Interviewer: How does a small helical protein grip a surface where exposed aromatic rings and prolines lie among acidic side chains and arginines? That is the problem posed by this site on the divalent-cation tolerance protein CutA.

The target sequence is MATGGSRKYLLFFVTGPEDHMRELARKLVEEKLAACVNLINGIKSTYWWEGKVSEDTESLLIIKTESSKAQELISFVRSNHPYRVPEVIGLEINTGNPEYLNWILESLNIK

The starting minibinder is DEYDKRYLRRIRRILERAKRRLEASEGDPETAKSIVQYLKEVFRRGAQQGNPEARELYKLIEELEEKGADFKEIFKKVVEAFEERWRAAQ

Co-folded model of the target and the binder:
Amino acid sequence: MATGGSRKYLLFFVTGPEDHMRELARKLVEEKLAACVNLINGIKSTYWWEGKVSEDTESLLIIKTESSKAQELISFVRSNHPYRVPEVIGLEINTGNPEYLNWILESLNIK
Amino acid sequence: DEYDKRYLRRIRRILERAKRRLEASEGDPETAKSIVQYLKEVFRRGAQQGNPEARELYKLIEELEEKGADFKEIFKKVVEAFEERWRAAQ
Repeated sequence: MATGGSRKYLLFFVTGPEDHMRELARKLVEEKLAACVNLINGIKSTYWWEGKVSEDTESLLIIKTESSKAQELISFVRSNHPYRVPEVIGLEINTGNPEYLNWILESLNIK
Repeated sequence: DEYDKRYLRRIRRILERAKRRLEASEGDPETAKSIVQYLKEVFRRGAQQGNPEARELYKLIEELEEKGADFKEIFKKVVEAFEERWRAAQ
């Protein structure tokens, strides 16, 4: 795989309500911002609310993409997410099946 | 603020879509329940993240649930309350 400072494969996590996450996943692929999006329903989110620990049931998107798409992906999620401050966080994929990583580029129409 | 105006525009679109979904279902009670549960989650997050409009809408849902209102009526009241606040902010 290419190394150094130019090309990186990215894994993004986004959480939110199930129906909205399903629609967002579809849109991300249609807009060529993601090569593949996994939807995991039934996650539990725990956080402070009004002085006590609260829990919600949500869904998680696991998004595979490439670094040239990152800024547009983040902006797209922020504009299309129902939460005021959406969880959109990215991680670099350090290693993987090279044929799959190349498939990410092909799926995004990246040379 | 401009950030919260954009957030409220997204909320408005969400409510419009939910209204169309409920209408398409011919007022199906399970559809209304699904919509209200979704909105409650959305407004709770908006309130937790500092938006006063979301806080008021979340409280409205809780108050109506406590009084035993059905989900279709809760949704109707949420839309009315949001639109009133939206018009006042224009």

Designer: It has to cover the nonpolar patches while accommodating the charges around them. Every structure and binding outcome here is predicted, and none is measured.

Interviewer: What happens to the starting design with p.Asp4Ser/p.Arg55Ala?

Designer: Predicted affinity decreases sharply. Originally, Asp4 in the binder's first helix forms a salt bridge with target Arg84, and Arg55 in its third helix pairs with target Glu50. The variant cannot be placed reliably. Losing charge pairs at opposite ends of the site is a plausible cause, though their shares are unknown.

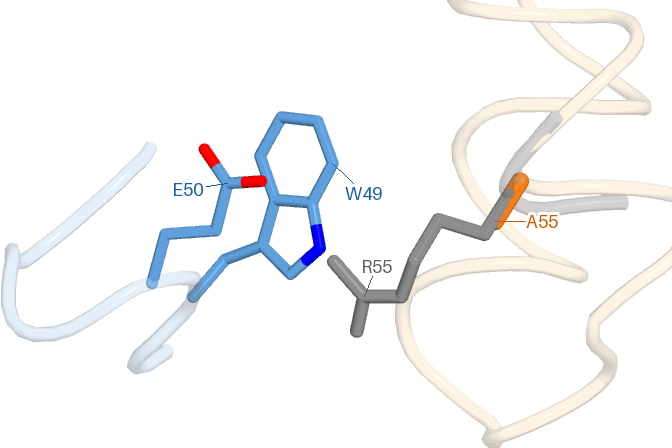
The p.Arg55Ala mutation beside target Trp49 and Glu50, with the old side chain gray, the new one orange and target residues blue. These views use one predicted model apiece and draw its polar contacts as dashes; the text counts only contacts that most of the models share.

Interviewer: And p.Tyr7Phe/p.Tyr58Asn?

Designer: It underperforms the starting design in silico. Binder Tyr7, in helix one, rests against target Tyr83 and Arg84, while Tyr58, in helix three, covers target Trp49. Phenylalanine lacks the hydroxyl and asparagine gives up the ring. Either could matter, and the new binding arrangement is too uncertain to say.

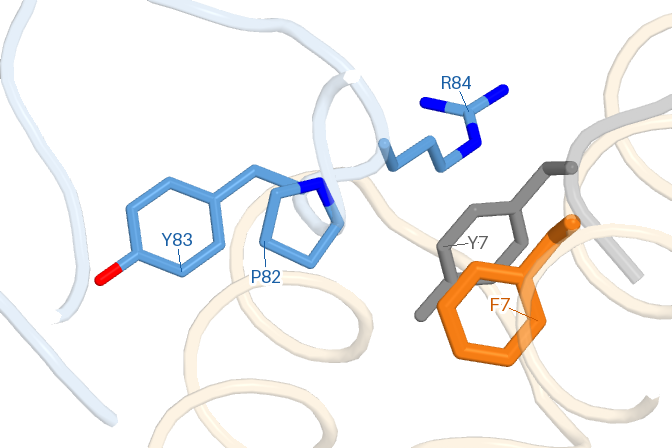
The p.Tyr7Phe mutation, overlaid on the earlier pose, near target Pro82, Tyr83 and Arg84.

Interviewer: What about p.Tyr38His/p.Arg45Leu, in the second helix?

Designer: That pair is predicted to be severely damaging. Binder Tyr38 lies against target Pro17 and hydrogen-bonds to His20. Binder Arg45 lies along target Tyr47 and Tyr83 and pairs with Asp56 and Glu58. No dependable pose emerges. Leucine cannot balance those acids, which may contribute, but the histidine is a confounding change.

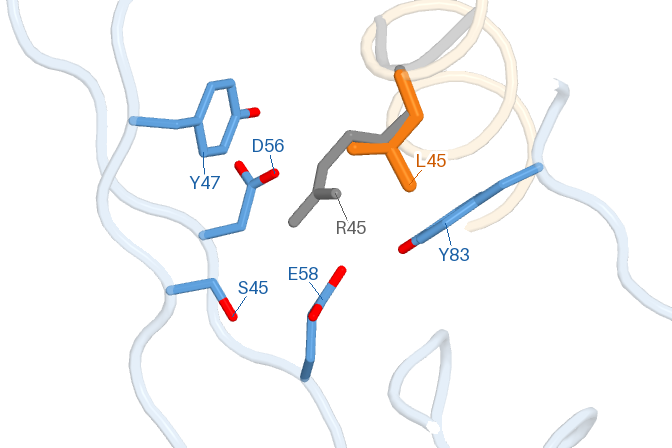
The p.Arg45Leu mutation, overlaid on the earlier pose, near target Tyr47, Asp56, Glu58 and Tyr83.

Interviewer: How does p.Ile11Leu/p.Arg44Lys fare?

Designer: It is expected to enhance affinity and becomes the current lead. Binder residue 11, in helix one, only grazes target Pro82 before and after. In helix two, Lys44 does what arginine did, leaning on target Trp49, hydrogen-bonding to Ser54 and pairing with Asp56. These unchanged contacts do not explain the gain.

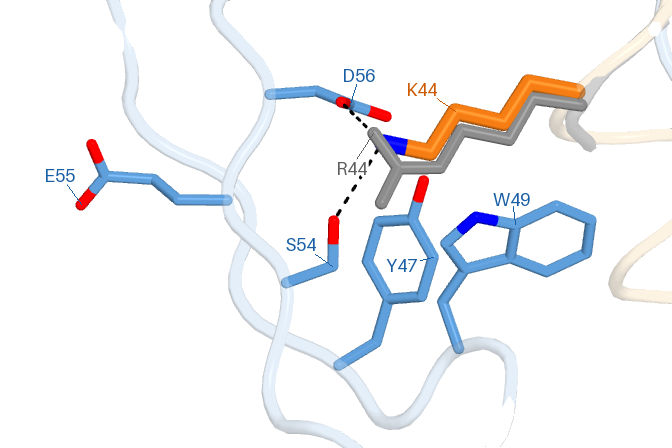
The p.Arg44Lys mutation near target Trp49, Ser54 and Asp56.

Interviewer: Starting from that lead, what does p.Tyr38Met/p.Lys44Met do?

Designer: The variant is predicted to bind more weakly. Binder Met38 touches target His20 but lacks tyrosine's hydrogen bond and its contact with Pro17. Met44 sits against target Tyr47 and Trp49, giving up the polar links to Ser54 and Asp56. Binder Glu41 also ends up near target Asp56, a like charge. Either mutation could be responsible.

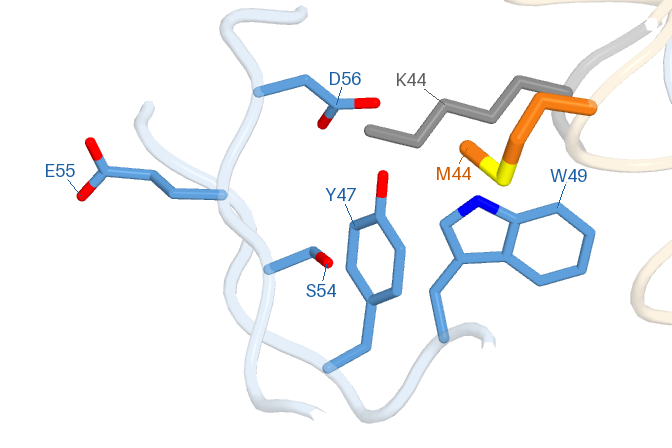
The p.Lys44Met mutation near target Tyr47, Trp49, Ser54 and Asp56.

Interviewer: And p.Tyr3Glu, near the start of helix one?

Designer: Predicted affinity decreases. Binder Tyr3 lies against target Arg84 and hydrogen-bonds to its backbone. Glutamate only skims target Arg78 and Arg84, and binder Tyr7 loses contact with target Tyr83. An acid near arginines looks attractive, but no salt bridge forms, and the aromatic side chain apparently serves better.

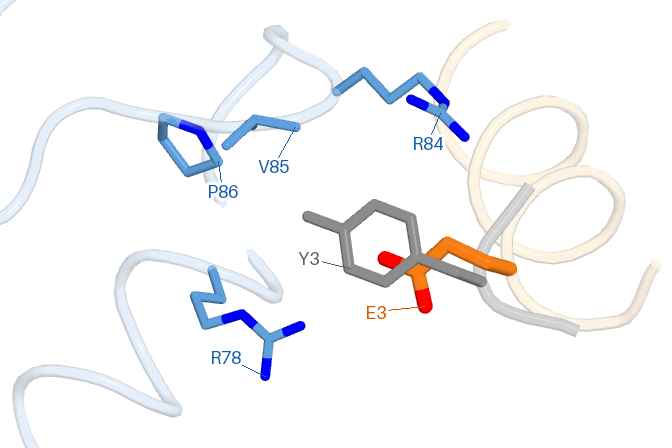
The p.Tyr3Glu mutation near target Arg78, Arg84, Val85 and Pro86.

Interviewer: What comes of p.Gln49Glu, at the end of helix two?

Designer: It is expected to reduce affinity greatly. Binder Gln49 nestles against target Arg84 and Val85 and hydrogen-bonds to their backbone. With glutamate, the docking becomes uncertain. The shape is similar, but an amide can donate hydrogen bonds and a carboxylate cannot, so a charge probably fits this loop poorly.

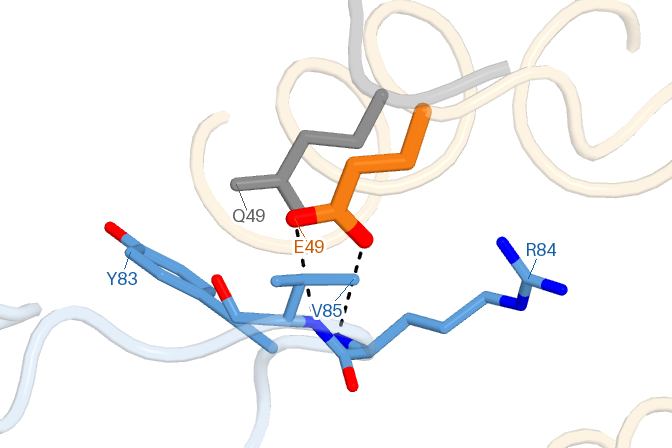
The p.Gln49Glu mutation near target Tyr83, Arg84 and Val85.

Interviewer: How about p.Tyr7Trp/p.Lys44Arg?

Designer: It underperforms the current lead by a wide margin in silico. Without a trustworthy pose, I cannot tell what becomes of binder Tyr7's contacts with target Tyr83 and Arg84, or Lys44's with Trp49, Ser54 and Asp56. Arg44 makes those same contacts in the starting design, so I suspect the bulkier tryptophan, though it is not tested alone.

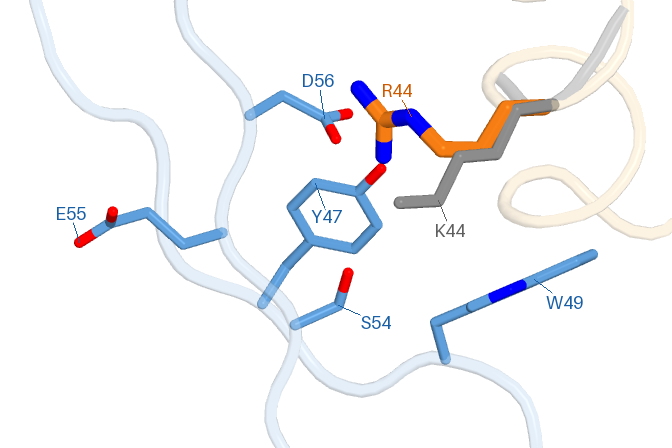
The p.Lys44Arg mutation, overlaid on the earlier pose, near target Trp49, Ser54 and Asp56.

Interviewer: What is the prediction for p.Asp4Asn/p.Glu41Asp?

Designer: Weaker binding is predicted. Neutral Asn4 loses the binder's salt bridge to target Arg84. In helix two, Glu41 touches target Pro17 and hydrogen-bonds to Tyr83, despite sitting near the like charge of Glu58. The shorter Asp41 merely brushes target Thr57 and Tyr83. Both positions lose contact, and both may contribute.

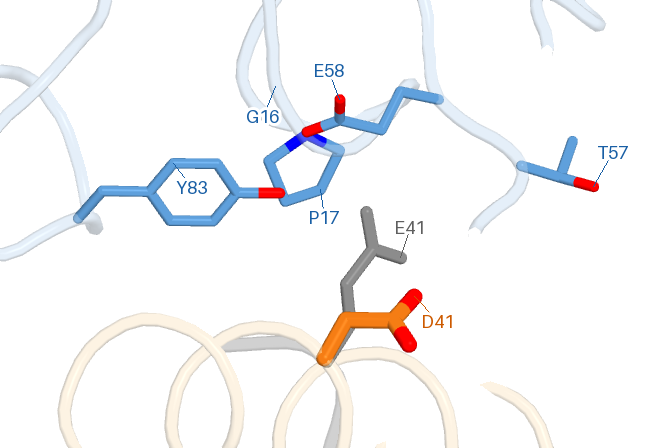
The p.Glu41Asp mutation near target Pro17, Thr57, Glu58 and Tyr83.

Interviewer: And p.Asp4Glu/p.Glu41Leu, at the same positions?

Designer: This variant is predicted to bind more tightly and takes over as the current lead. Binder Glu4 keeps the salt bridge with target Arg84 and lays its longer chain against it. Leu41 gives up the hydrogen bond but fits against target Pro17, Asp56 and Tyr83, with no charge to repel Glu58. Either or both may outweigh helix one's lost contacts with target Ser79.

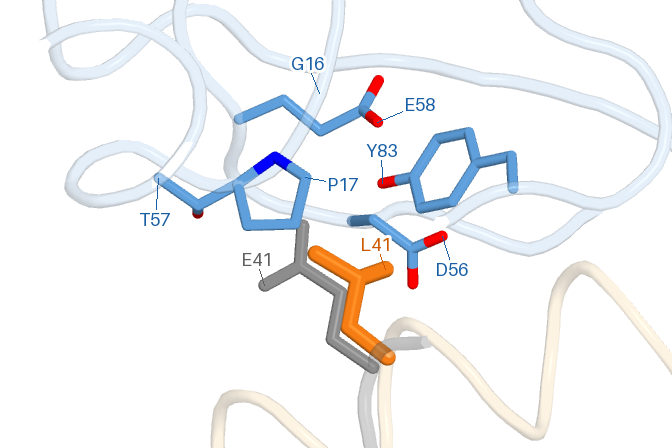
The p.Glu41Leu mutation near target Pro17, Asp56, Glu58 and Tyr83.

Interviewer: What does p.Lys44Ile/p.Arg45Met do to that design?

Designer: It is expected to reduce affinity. Binder Ile44 meets target Tyr47 and Trp49, and Met45 meets Tyr47 and Tyr83, so the rings stay covered. However, these positions no longer bond with target Ser54, Asp56 or Glu58, and binder Gln49 loses a hydrogen bond to the Arg84 backbone. Hydrophobic contact seems insufficient beside these acids.

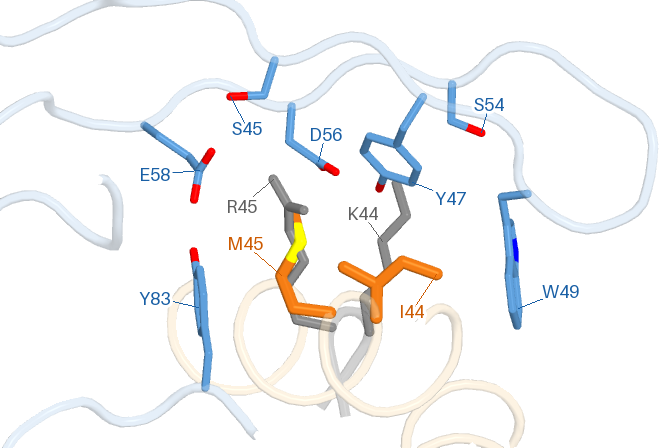
The p.Lys44Ile/p.Arg45Met mutations near target Tyr47, Trp49, Asp56, Glu58 and Tyr83.

Interviewer: How does p.Ile14Val/p.Asn51Ser compare?

Designer: Predicted affinity increases, making this the current lead. In helix one, the smaller Val14 retains contact with target Pro82. Binder residue 51, in a loop, stays marginal to target Arg84. Binder Arg10 and Arg13 regain their contacts with target Ser79, while Leu41 loses Tyr83. Helix one may settle more comfortably, but neither mutation can be credited alone.

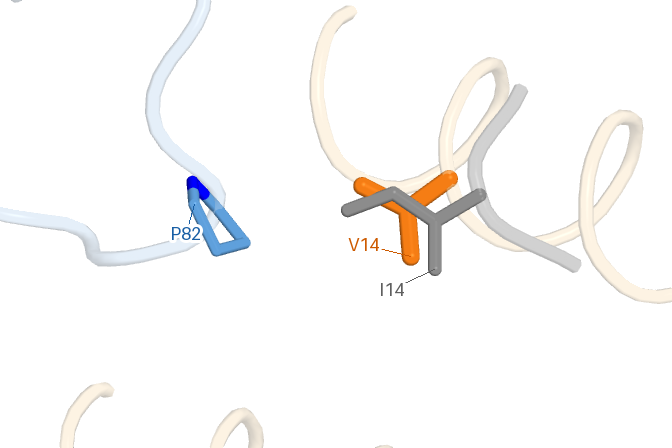
The p.Ile14Val mutation beside target Pro82.

Interviewer: And p.Glu56Ala/p.Lys77Arg?

Designer: Predicted affinity is essentially unchanged, and the mutations are not kept. These binder positions, in helices three and four, make no lasting contact with the target in either form, which probably explains the indifference.

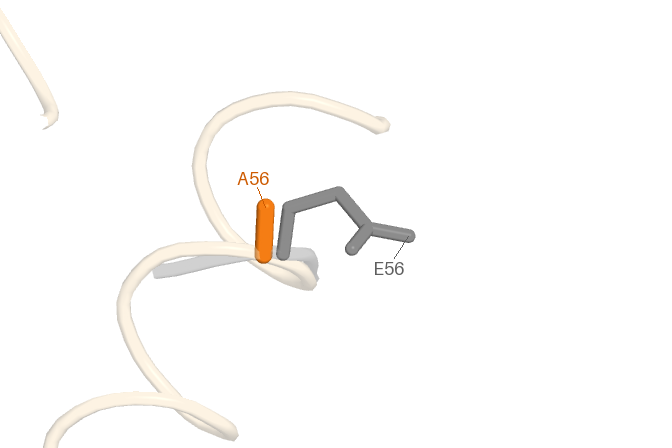
The p.Glu56Ala mutation, with no target residue close enough to be drawn.

Interviewer: What about p.Ala47Leu/p.Gln48Glu, in helix two?

Designer: The pair is predicted to be heavily damaging. Binder Leu47 keeps alanine's contact with target Trp49 and reaches Glu50. Glu48 lies against target Tyr47 and Trp49, as glutamine does, and binder Arg45 even gains a salt bridge with target Asp56. The contacts do not account for the drop. Extra bulk, or a charge against the rings, might.

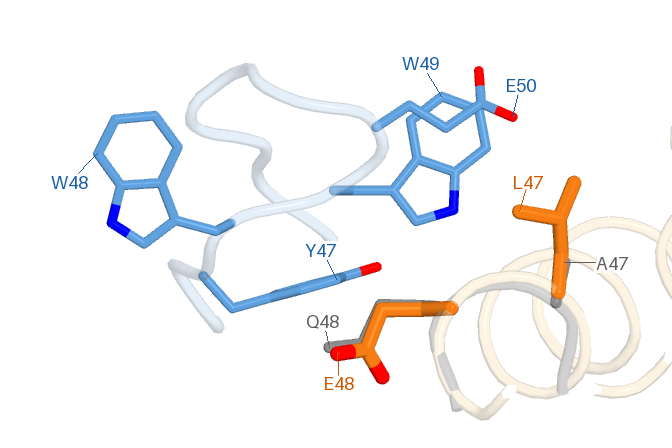
The p.Ala47Leu/p.Gln48Glu mutations near target Tyr47, Trp48, Trp49 and Glu50.

Interviewer: And p.Gln48Leu alone?

Designer: It is predicted to be tolerated, with no clear gain, so the current lead keeps glutamine. Binder Leu48 covers the same target rings, Tyr47 and Trp49. Binder Lys44 adds a hydrogen bond to target Tyr47 and Arg45 pairs with Asp56, without evident benefit. The amide therefore seems dispensable.

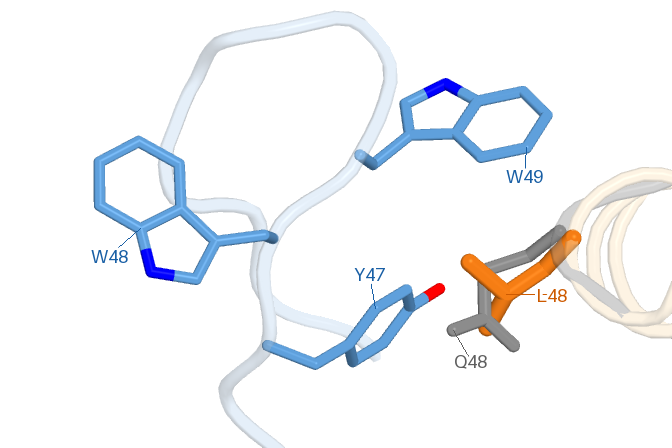
The p.Gln48Leu mutation near target Tyr47, Trp48 and Trp49.

Interviewer: What follows from p.Tyr7Arg/p.Arg13Phe, in helix one?

Designer: Much weaker binding is predicted. Binder Arg7 abandons tyrosine's contacts with target Tyr83 and Arg84. Phe13 trades a hydrogen bond to the target's Ser79 backbone for contact with His20. Binder Arg17 gains target Asp19 and His20, but Tyr3 and Glu4 lose their hold on Arg84. The start of the helix appears to disengage, perhaps partly because Arg7 brings positive charge near Arg84.

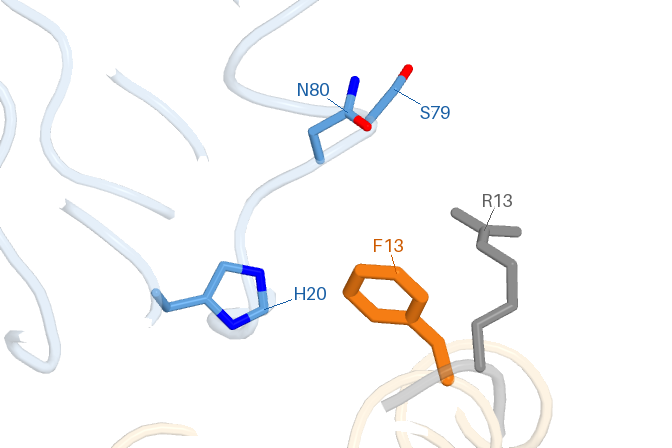
The p.Arg13Phe mutation near target His20, Ser79 and Asn80.

Interviewer: How does p.Tyr38Met fare alone?

Designer: It outperforms the current lead in silico and is kept. Binder Met38 loses tyrosine's hydrogen bond but lies against both target Pro17 and His20. Binder Arg17 gains a salt bridge with target Asp19, and Leu41 recovers Tyr83. A flexible nonpolar chain may let its neighbors fit better. This suggests that p.Lys44Met drives the earlier pair's decline, although the background differs.

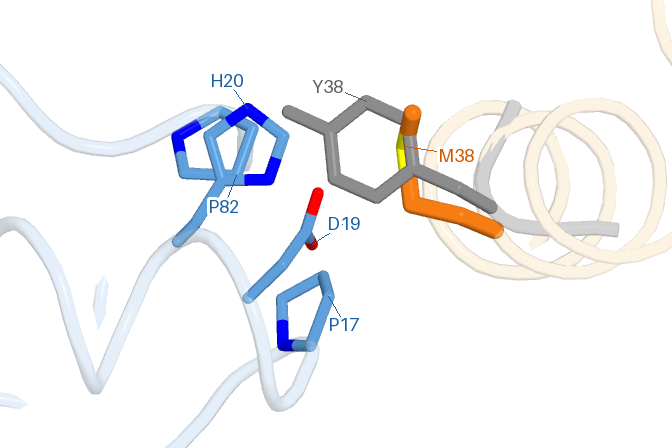
The p.Tyr38Met mutation near target Pro17, Asp19, His20 and Pro82.

Interviewer: Which design is best overall?

Designer: That one, carrying p.Asp4Glu/p.Ile11Leu/p.Ile14Val/p.Tyr38Met/p.Glu41Leu/p.Arg44Lys/p.Asn51Ser. It is predicted to bind far more tightly than the starting design, and its interface is modelled with confidence.

Its sequence is DEYEKRYLRRLRRVLERAKRRLEASEGDPETAKSIVQMLKLVFKRGAQQGSPEARELYKLIEELEEKGADFKEIFKKVVEAFEERWRAAQ

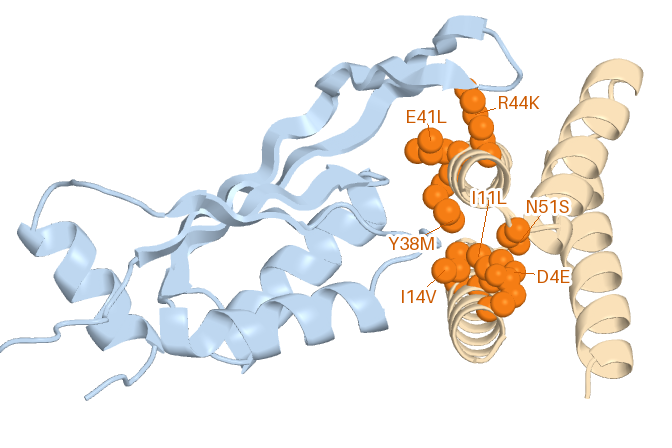
The final complex, with the target pale blue, the binder pale orange and side chains that differ from the start shown as orange spheres.

Interviewer: So what does this target want from a binder?

Designer: Along the target loop from Pro82 to Val85, the predictions favor tyrosines at binder positions 3 and 7, an acid at 4, a compact hydrophobic residue at 14 and glutamine at 49. Binder Arg10 hydrogen-bonds to the nearby target backbone. Around target Pro17, they favor nonpolar side chains, methionine at 38 and leucine at 41.

Where target Tyr47 and Trp49 meet Asp56 and Glu58, they favor long, positive side chains at binder 44 and 45, able to cover rings and pair with acids. Binder Ala47, glutamine or leucine at 48, and Tyr58 complete the cover of Trp49. At the edges, binder Arg17 and Arg21 pair with target Asp19, and Arg55 with Glu50.

The clearest things to avoid are glutamate at binder 3 or 49. Evidence from paired mutations also argues against replacing Tyr7, removing the charges at 4, 44, 45 or 55, or combining bulk at 47 with an acid at 48.